# Reading the interface between a nanobody and a MoaD/ThiS family protein

The target, a MoaD/ThiS family protein from the Terrabacteria group: MAVTVYVASVIQRAVGDQKQLEAEGSTIAELIDDLESRYPGFRAQVSDESGALHRFVNVYLNDEDVRYLQGTGTALSEGDSVSFLPALAGGR

The starting binder, a 116-residue nanobody (VHH): EVQLQASGGGLVQAGGSLRLSCAASRSLSEFYLSGWYRQAPGKQRELVASIILKRNPDYPDSVKGRFAISRDNAENTVYLQMNSLKPEDTAVYYCNTIDYDDEDFWGQGTQVTVSS

Folding the sequences together gives this model.
């Protein structure tokens, strides 16, 4: 599945300073694998040692927090948008 | 360059309602986070509502259940619906957006005064 990925500030460094890019995967987990294969170090920015999403990173599928879906097992469809955002972005 | 125009403030009796508007000069799709802050004289500015993307609002306990934030991407406007207003809600209210480079943009304030 081809999806558009949006990344905020600190995560952009892990993807060549891009805020928007294209990636592929059938799930969030596979999407992270695709991004890691092209940008070594990406997984460490968004996942902990167990492979679960870092508590300081939120992932949104079409404006929905995947933690309220199936987490990294959440399925993707062609043309979906996935956003990787800091969990504390609203704490100003 | 991004400009935010906050409006909708005014004088209202306790228990009343007001709706604040924050019109953006650029598409709201450029921002992942929007919010409303308030500052009363002699107090620090405080967050009263935030929304991540279109559907992820959050509120402090002091306004939860009384205030509702929303985004209208077609109108490039962020709203704050304030219900059951109390005198302690009296403040200057400011809107804010944050883009994907984590750059903050602020509107000028709009005064809300709640009389008893």
């Amino acid at each position: 599945m081809a999806v558009t990925v949006y990344v905020a500030s600190v995560i952009q460094r892990a993807v060549g300073d891009q805020k928007q890019l294209e990636a592929e995967g059938s799930t969030i987990a596979e999407l992270i694998d695709d991004l890691e294969s092209r940008y070594p170090g990406f997984r460490a920015q968004v996942s902990d040692e167990s492979g679960a999403l870092h508590r300081f990173v939120n992932v949104y599928l079409n404006d929905e927090d995947v933690r309220y879906l199936q987490g990294t097992g959440t399925a993707l469809s062609e043309g979906d948008s996935v956003s990787f955002l800091p969990a504390l972005a609203g704490g100003r | 360059e991004v400009q935010l125009q906050a409006s909708g403030g005014g004088l209202v009796q306790a228990g009343g309602s007001l709706r604040l508007s924050c019109a953006a000069s650029r598409s709201l799709s450029e921002f992942y986070l929007s919010g409303w802050y308030r500052q009363a004289p002699g107090k620090q500015r405080e967050l009263v509502a935030s929304i991540i993307l279109k559907r992820n609002p959050d509120y402090p306990d002091s306004v939860k259940g009384r205030f509702a934030i929303s985004r209208d991407n077609a109108e490039n406007t962020v709203y704050l619906q304030m219900n059951s207003l109390k005198p302690e809600d009296t403040a200057v209210y400011y809107c804010n957006t944050i883009d994907y480079d984590d750059e903050d943009f602020w509107g000028q304030g709009t005064q809300v005064t709640v009389s008893s």

The target site combines strand residues, including Ala8, Tyr60, Leu85 and Pro86, with polar Ser9, Gln12 and Lys19, an acidic loop from Asp63 to Asp65, and a tail ending at Arg92. Both chains are numbered sequentially, without an antibody numbering scheme. Every complex here is a computed model, and every outcome is a prediction rather than a measurement. Each step alters the parent sequence, meaning the best design so far.

## Step 1: L53M, R55N, Y100L

Would L53M, R55N and Y100L leave the nanobody binding any differently from the starting sequence?

Prediction: Yes, far more weakly, so the parent sequence stays. In the parent's CDR2, Leu53 rests against target Tyr60, Asp63 and Leu85, while Arg55 pairs with target Glu64. In CDR3, Tyr100 touches target Tyr6 and Leu85, and its backbone hydrogen-bonds to target Ser9 and Gln12. The variant cannot be placed reliably, leaving the cause unresolved.

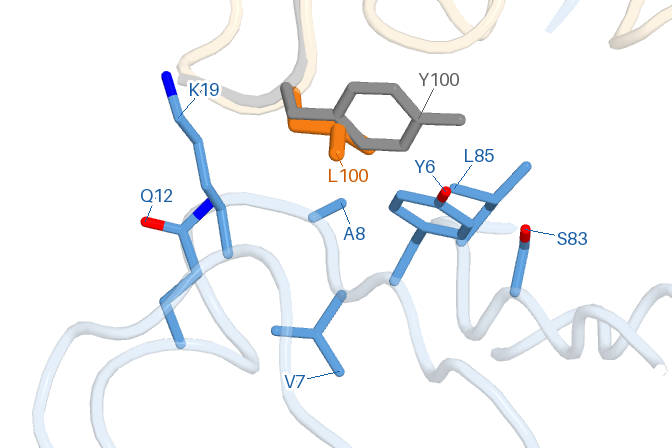
Y100L near target Tyr6, Gln12 and Leu85, with the old side chain gray, the new one orange and target residues blue. Throughout, dashed lines are the polar contacts of just the one model drawn; some don't hold up in repeat predictions, and the text doesn't count them.

## Step 2: I98T

Does I98T reduce the binder's affinity for the target?

Prediction: No, it leaves affinity about as it is, and the change is not kept. Ile98 in CDR3 lies against target Arg92, whereas the smaller, more polar threonine finds no lasting partner. That contact appears to contribute little.

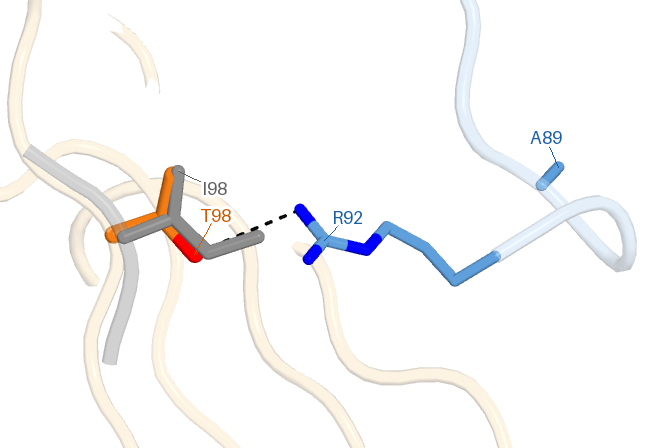
I98T beside target Ala89 and Arg92.

## Step 3: K54L, R55Y, Y100N

Do K54L, R55Y and Y100N strengthen binding?

Prediction: No, binding gets much weaker, and the parent sequence stands. Binder Lys54 touches target Asp63, and binder Arg55 forms a salt bridge with target Glu64. The changes remove these positive charges along with the binder's Tyr100 ring. No dependable model of the complex emerges to show which loss matters.

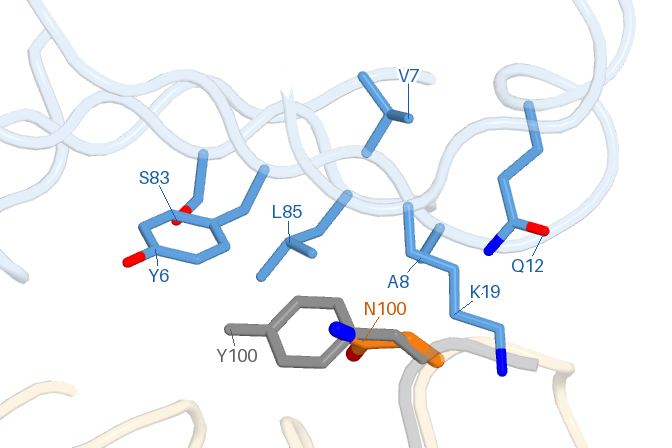
Y100N among target Tyr6, Ala8, Gln12 and Leu85.

## Step 4: Y32M, I52E, Y100I

How is the thermodynamic favourability of binding affected by Y32M, I52E and Y100I?

Prediction: It falls sharply, and the changes are dropped. Tyr32 in CDR1 covers target Ala8, Leu85 and Pro86, while Ile52 in CDR2 meets target Tyr60. The variant's position is uncertain. Removing aromatic rings from around target Leu85 could be costly, as could bringing glutamate near the acidic loop.

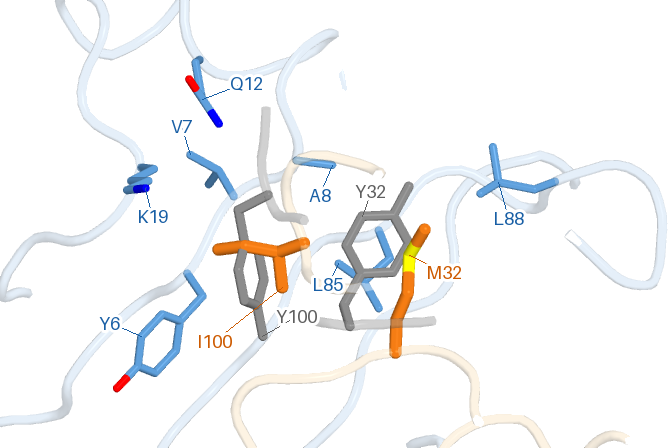
Y100I and Y32M with target Tyr6, Ala8, Leu85 and Leu88.

## Step 5: L33E, N56K, I98E

Would L33E, N56K and I98E make the nanobody bind any differently from the parent sequence?

Prediction: Yes, much more weakly, so none is kept. Leu33 in CDR1 has no stable target contact, but Asn56 in CDR2 touches target Tyr60 and hydrogen-bonds to the backbone of target Asp63. Lysine may be too long to reproduce that bond, and the new glutamates may be costly to shield from water. Without a trustworthy bound structure, both ideas remain conjecture.

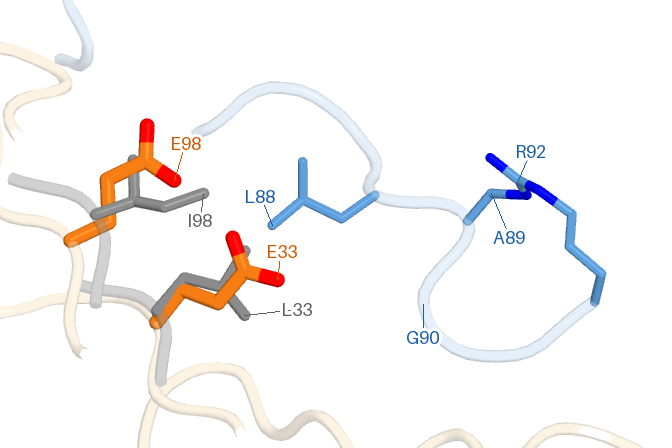
L33E and I98E near target Leu88, Ala89, Gly90 and Arg92.

## Step 6: L33Y, I52V, K54R

Do L33Y, I52V and K54R reduce affinity?

Prediction: No, they raise it, and this variant becomes the parent sequence. Binder Tyr33 reaches target Leu88, a contact leucine lacks. Binder Val52 still meets target Tyr60, while Arg54 only grazes target Asp63. Elsewhere, binder Arg55 loses its hydrogen bond to the target's Asn62 backbone, and Tyr100 leaves target Tyr6. Added nonpolar packing against the tail is a plausible benefit, though no change is tested alone.

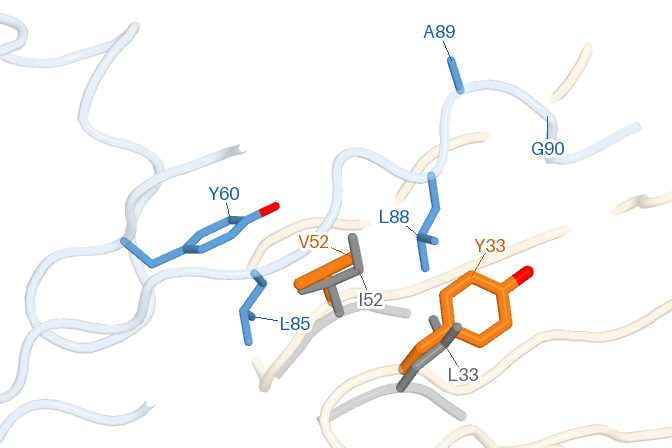
I52V and L33Y with target Tyr60, Leu85 and Leu88.

## Step 7: Y32F, Y100S, D102W

Do Y32F, Y100S and D102W strengthen binding to the target?

Prediction: No, it weakens greatly, and the parent sequence is retained. In the parent's CDR3, Tyr100 lies against target Ala8 and Leu85, and Asp102 hydrogen-bonds to target Ser9. Serine offers much less packing surface, tryptophan cannot accept that bond, and Y32F removes a hydroxyl. Any of these might contribute, since the variant has no convincing placement.

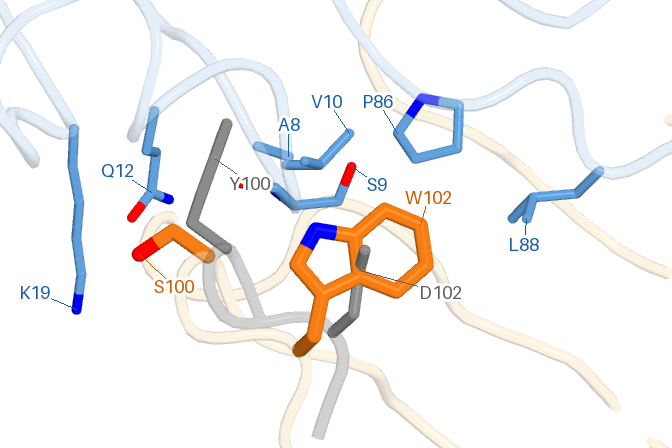
D102W and Y100S, overlaid on the parent's pose, near target Ala8, Ser9 and Gln12.

## Step 8: Y33F, R55Q, D101G

What do Y33F, R55Q and D101G do to the thermodynamic favourability of binding?

Prediction: It goes down a long way, so they are discarded. Binder Phe33 still touches target Leu88. Binder Gln55 exchanges the salt bridge to target Glu64 for a hydrogen bond to the target's Asn62 backbone. In CDR3, D101G removes a salt bridge to target Lys19, leaving a faint contact with target Ser9. Glycine might also loosen the loop, so the lost bridges need not be the cause.

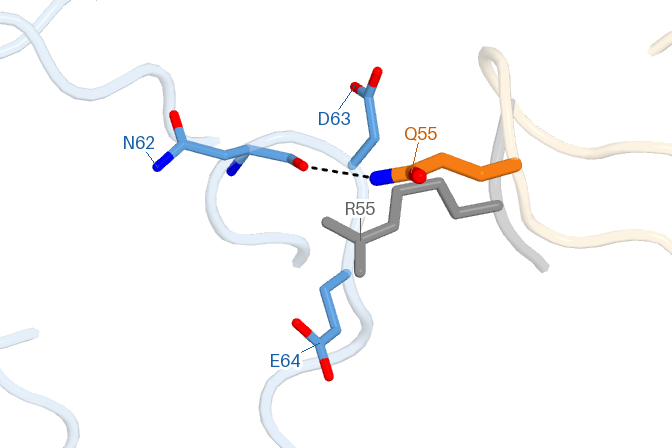
R55Q beside target Asn62, Asp63 and Glu64.

## Step 9: R54K, R55K, I98F

Would R54K, R55K and I98F leave the nanobody binding any differently?

Prediction: No, essentially no differently, and the parent sequence stays. Binder Lys54 brushes target Asp63 as arginine does, while Lys55 keeps that same neighbour but lacks the bridge to target Glu64. Binder Phe98 gains contact with target Leu88 and Arg92, and binder Tyr33 with target Gly91. These gains and losses may cancel, or each may be small.

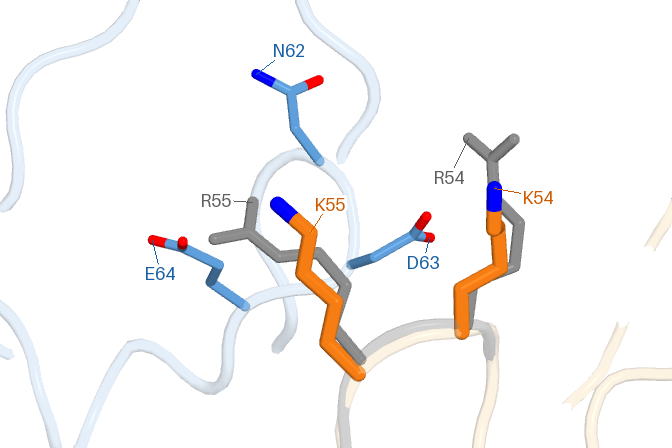
R55K and R54K alongside target Asn62, Asp63 and Glu64.

## Step 10: R55Y

Does R55Y reduce the binder's affinity?

Prediction: No, it raises it, and the change enters the parent sequence. Binder Tyr55 rests against target Asp63 without arginine's salt bridge to target Glu64, and framework Tyr37 gains contact with target Arg92. Positive charge is evidently unnecessary here, even beside an acidic loop. A rigid ring may pack at a lower cost in flexibility. The result also suggests that the accompanying changes drive the decline in step 3.

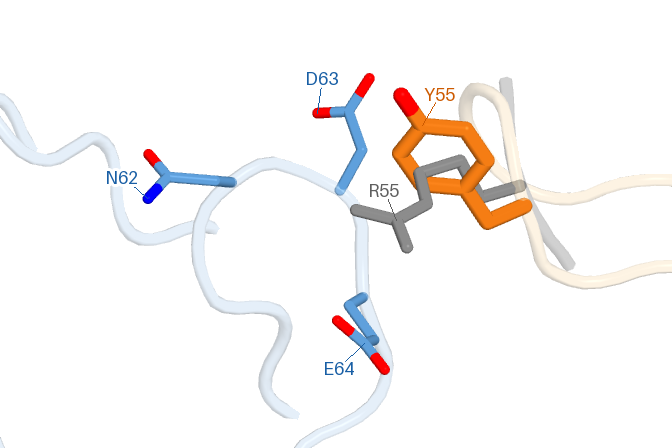
R55Y next to target Asn62, Asp63 and Glu64.

## Step 11: Y32F, L53F, R54L

Do Y32F, L53F and R54L strengthen binding?

Prediction: No, binding becomes far weaker, and they are set aside. In this parent, binder Tyr32 and Leu53 both meet target Leu85, and binder Arg54 forms a salt bridge with target Asp63. Phenylalanine may crowd position 53, and leucine cannot pair charges, but the variant's model is too uncertain to confirm either explanation.

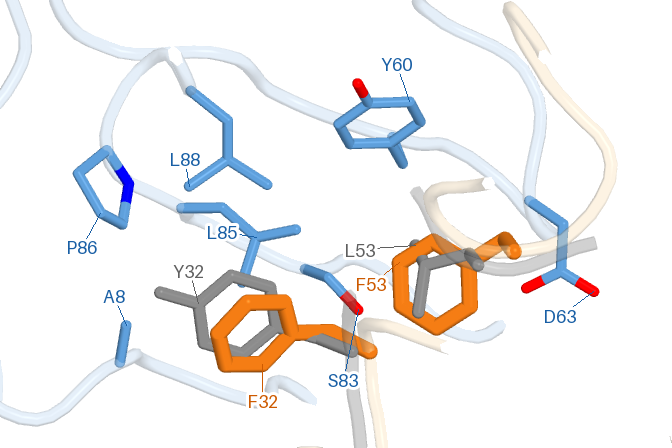
L53F and Y32F among target Tyr60, Asp63, Leu85 and Pro86.

## Step 12: V52W, L53Q, N56V

How do V52W, L53Q and N56V affect the thermodynamic favourability of binding?

Prediction: It drops steeply, leaving the parent sequence in place. Binder Val52, Leu53 and Asn56 all gather around target Tyr60. The changes add bulk, make a nonpolar contact polar and remove a hydrogen-bonding amide. No reliable bound arrangement appears, perhaps because this cluster needs a close fit.

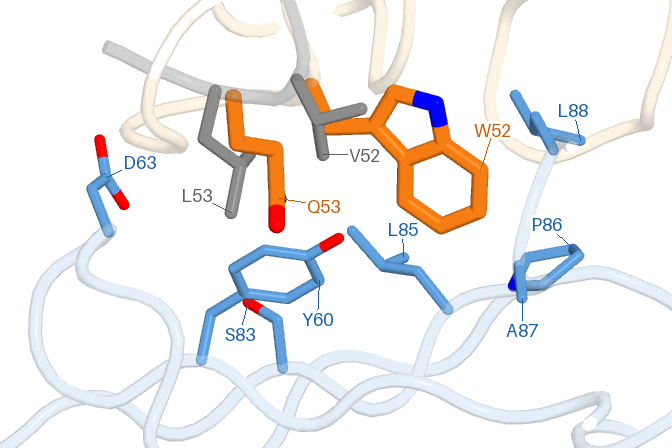
L53Q and V52W, superimposed on the parent's pose, with target Tyr60, Asp63 and Leu85.

## Step 13: D102F

Would D102F make the nanobody bind any differently from the parent sequence?

Prediction: Yes, more weakly, so aspartate stays. Binder Asp102 sits against target Ser9 and hydrogen-bonds to it, whereas phenylalanine only skims target Ser9 and Leu88. Binder Tyr100 gains contact with target Ala8, but binder Tyr37 loses target Arg92. The ring seems to supply too little packing to repay the lost hydrogen bond.

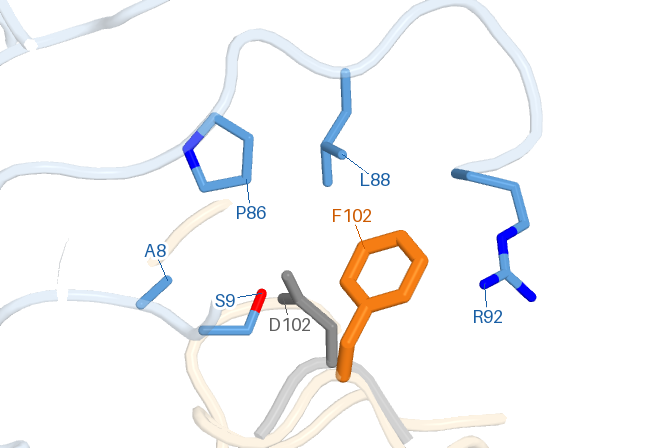
D102F near target Ala8, Ser9 and Leu88.

## Step 14: P57T

Does P57T reduce affinity for the target?

Prediction: No, affinity stays about the same, and the change is not carried forward. Neither proline nor threonine at this CDR2 position makes a persistent target contact. Proline's backbone restraint therefore appears dispensable.

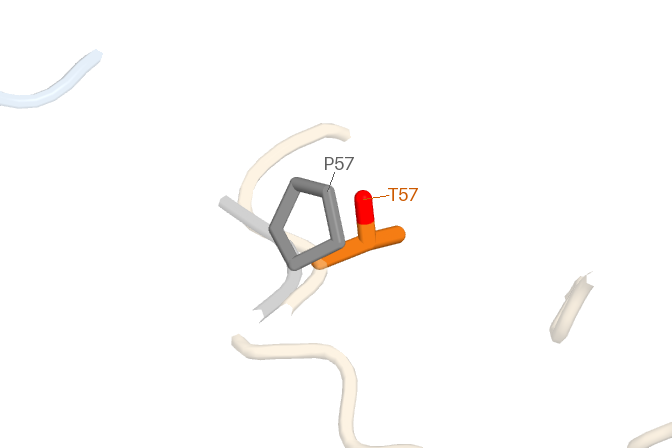
P57T, with no target residue near enough to draw.

## Step 15: Y32V, R54Y, Y55F

Do Y32V, R54Y and Y55F strengthen binding?

Prediction: No, it gets much weaker, and the parent sequence holds. Valine may be too short to replace binder Tyr32 against target Leu85 and Pro86. R54Y removes the charge paired with target Asp63, and Y55F removes a hydroxyl nearby. The variant has no well-defined placement, and these effects cannot be separated.

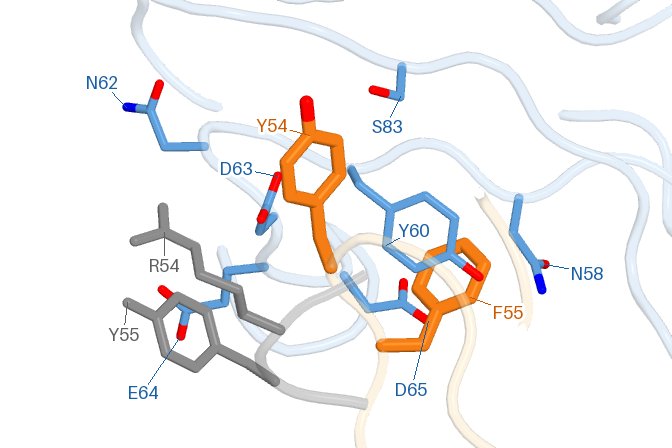
Y55F and R54Y, laid onto the parent's pose, near target Asn62, Asp63 and Glu64.

## Step 16: Y32D, L53H, Y55H

How is the thermodynamic favourability of binding affected by Y32D, L53H and Y55H?

Prediction: It goes down greatly, and the changes are dropped. Binder Asp32 retains contact with target Leu85 but not Pro86. Binder His53 leaves target Leu85 and hydrogen-bonds to target Asp63 and Ser83, while binder His55 bonds to target Glu64 and the Asp65 backbone.

Binder Ser29 and Arg54 also gain hydrogen bonds, but Arg54 loses its salt bridge, and binder Asn56 loses its contacts with target Tyr60 and Asp63. New hydrogen bonds often merely replace bonds to water, so they may not compensate for lost nonpolar packing.

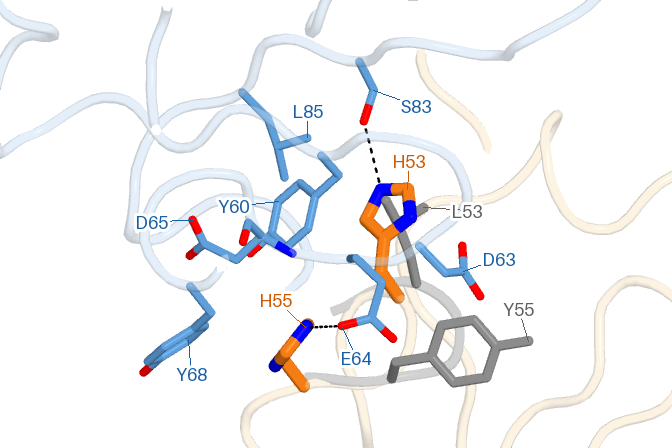
Y55H and L53H with target Tyr60, Asp63, Glu64, Asp65 and Ser83.

## Step 17: D99N, D101E, D104R

Would D99N, D101E and D104R leave the nanobody binding any differently?

Prediction: Yes, more strongly, and these CDR3 changes are kept. Binder position 99 has no stable target contact before or after. Binder Glu101 only brushes target Gln12 and Lys19, giving up the salt bridge to the latter. D104R replaces a salt bridge to target Arg92 with a hydrogen bond to its backbone.

Framework Leu47 now meets target Gly91, binder Tyr100 meets target Ala8, and the binder's Arg54 backbone bonds to target Asp63. Binder Tyr37 and Ile98 lose contact with target Arg92. A less acidic CDR3 may let the target's tail settle more favourably, but no single change can take the credit.

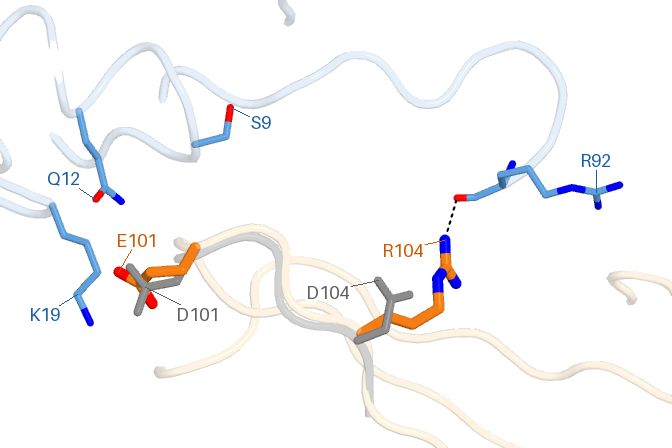
D101E and D104R with target Ser9, Gln12, Lys19 and Arg92.

## The resulting design

The best design overall: EVQLQASGGGLVQAGGSLRLSCAASRSLSEFYYSGWYRQAPGKQRELVASIVLRYNPDYPDSVKGRFAISRDNAENTVYLQMNSLKPEDTAVYYCNTINYEDERFWGQGTQVTVSS

It carries L33Y, I52V, K54R, R55Y, D99N, D101E and D104R. It is predicted to bind far better than the start, and its interface is modelled with confidence.

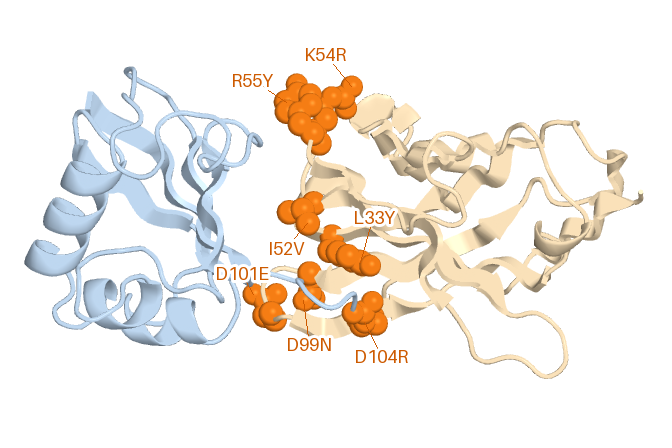
The whole final complex, with the target pale blue, the binder pale orange and side chains that differ from the start as orange spheres.

## What this target wants from a binder

The predictions favour aromatic and nonpolar cover over target Ala8, Leu85 and Pro86, supplied by binder Tyr32, Leu53 and Tyr100. Beside target Tyr60, they favour a compact nonpolar residue at binder position 52 and the amide of Asn56, which bonds to the acidic loop's backbone. Every variant replacing binder Tyr32, Leu53, Asn56 or Tyr100 fares far worse, although always alongside other changes.

Single changes give the clearest guidance: tyrosine is favoured over arginine at binder position 55, and hydrogen-bonding aspartate over phenylalanine at 102. Support for binder Tyr33 and Arg104 along the target's tail, and Arg54 beside target Asp63, comes only from combinations. Binder positions 57 and 98 show some tolerance.

The predictions argue against shrinking the central tyrosines, making the nonpolar core polar or charged, and adding bulk at binder positions 52 and 53. They also give little reason to protect every salt bridge, since the design with the best predicted binding relies on packing and hydrogen bonds instead.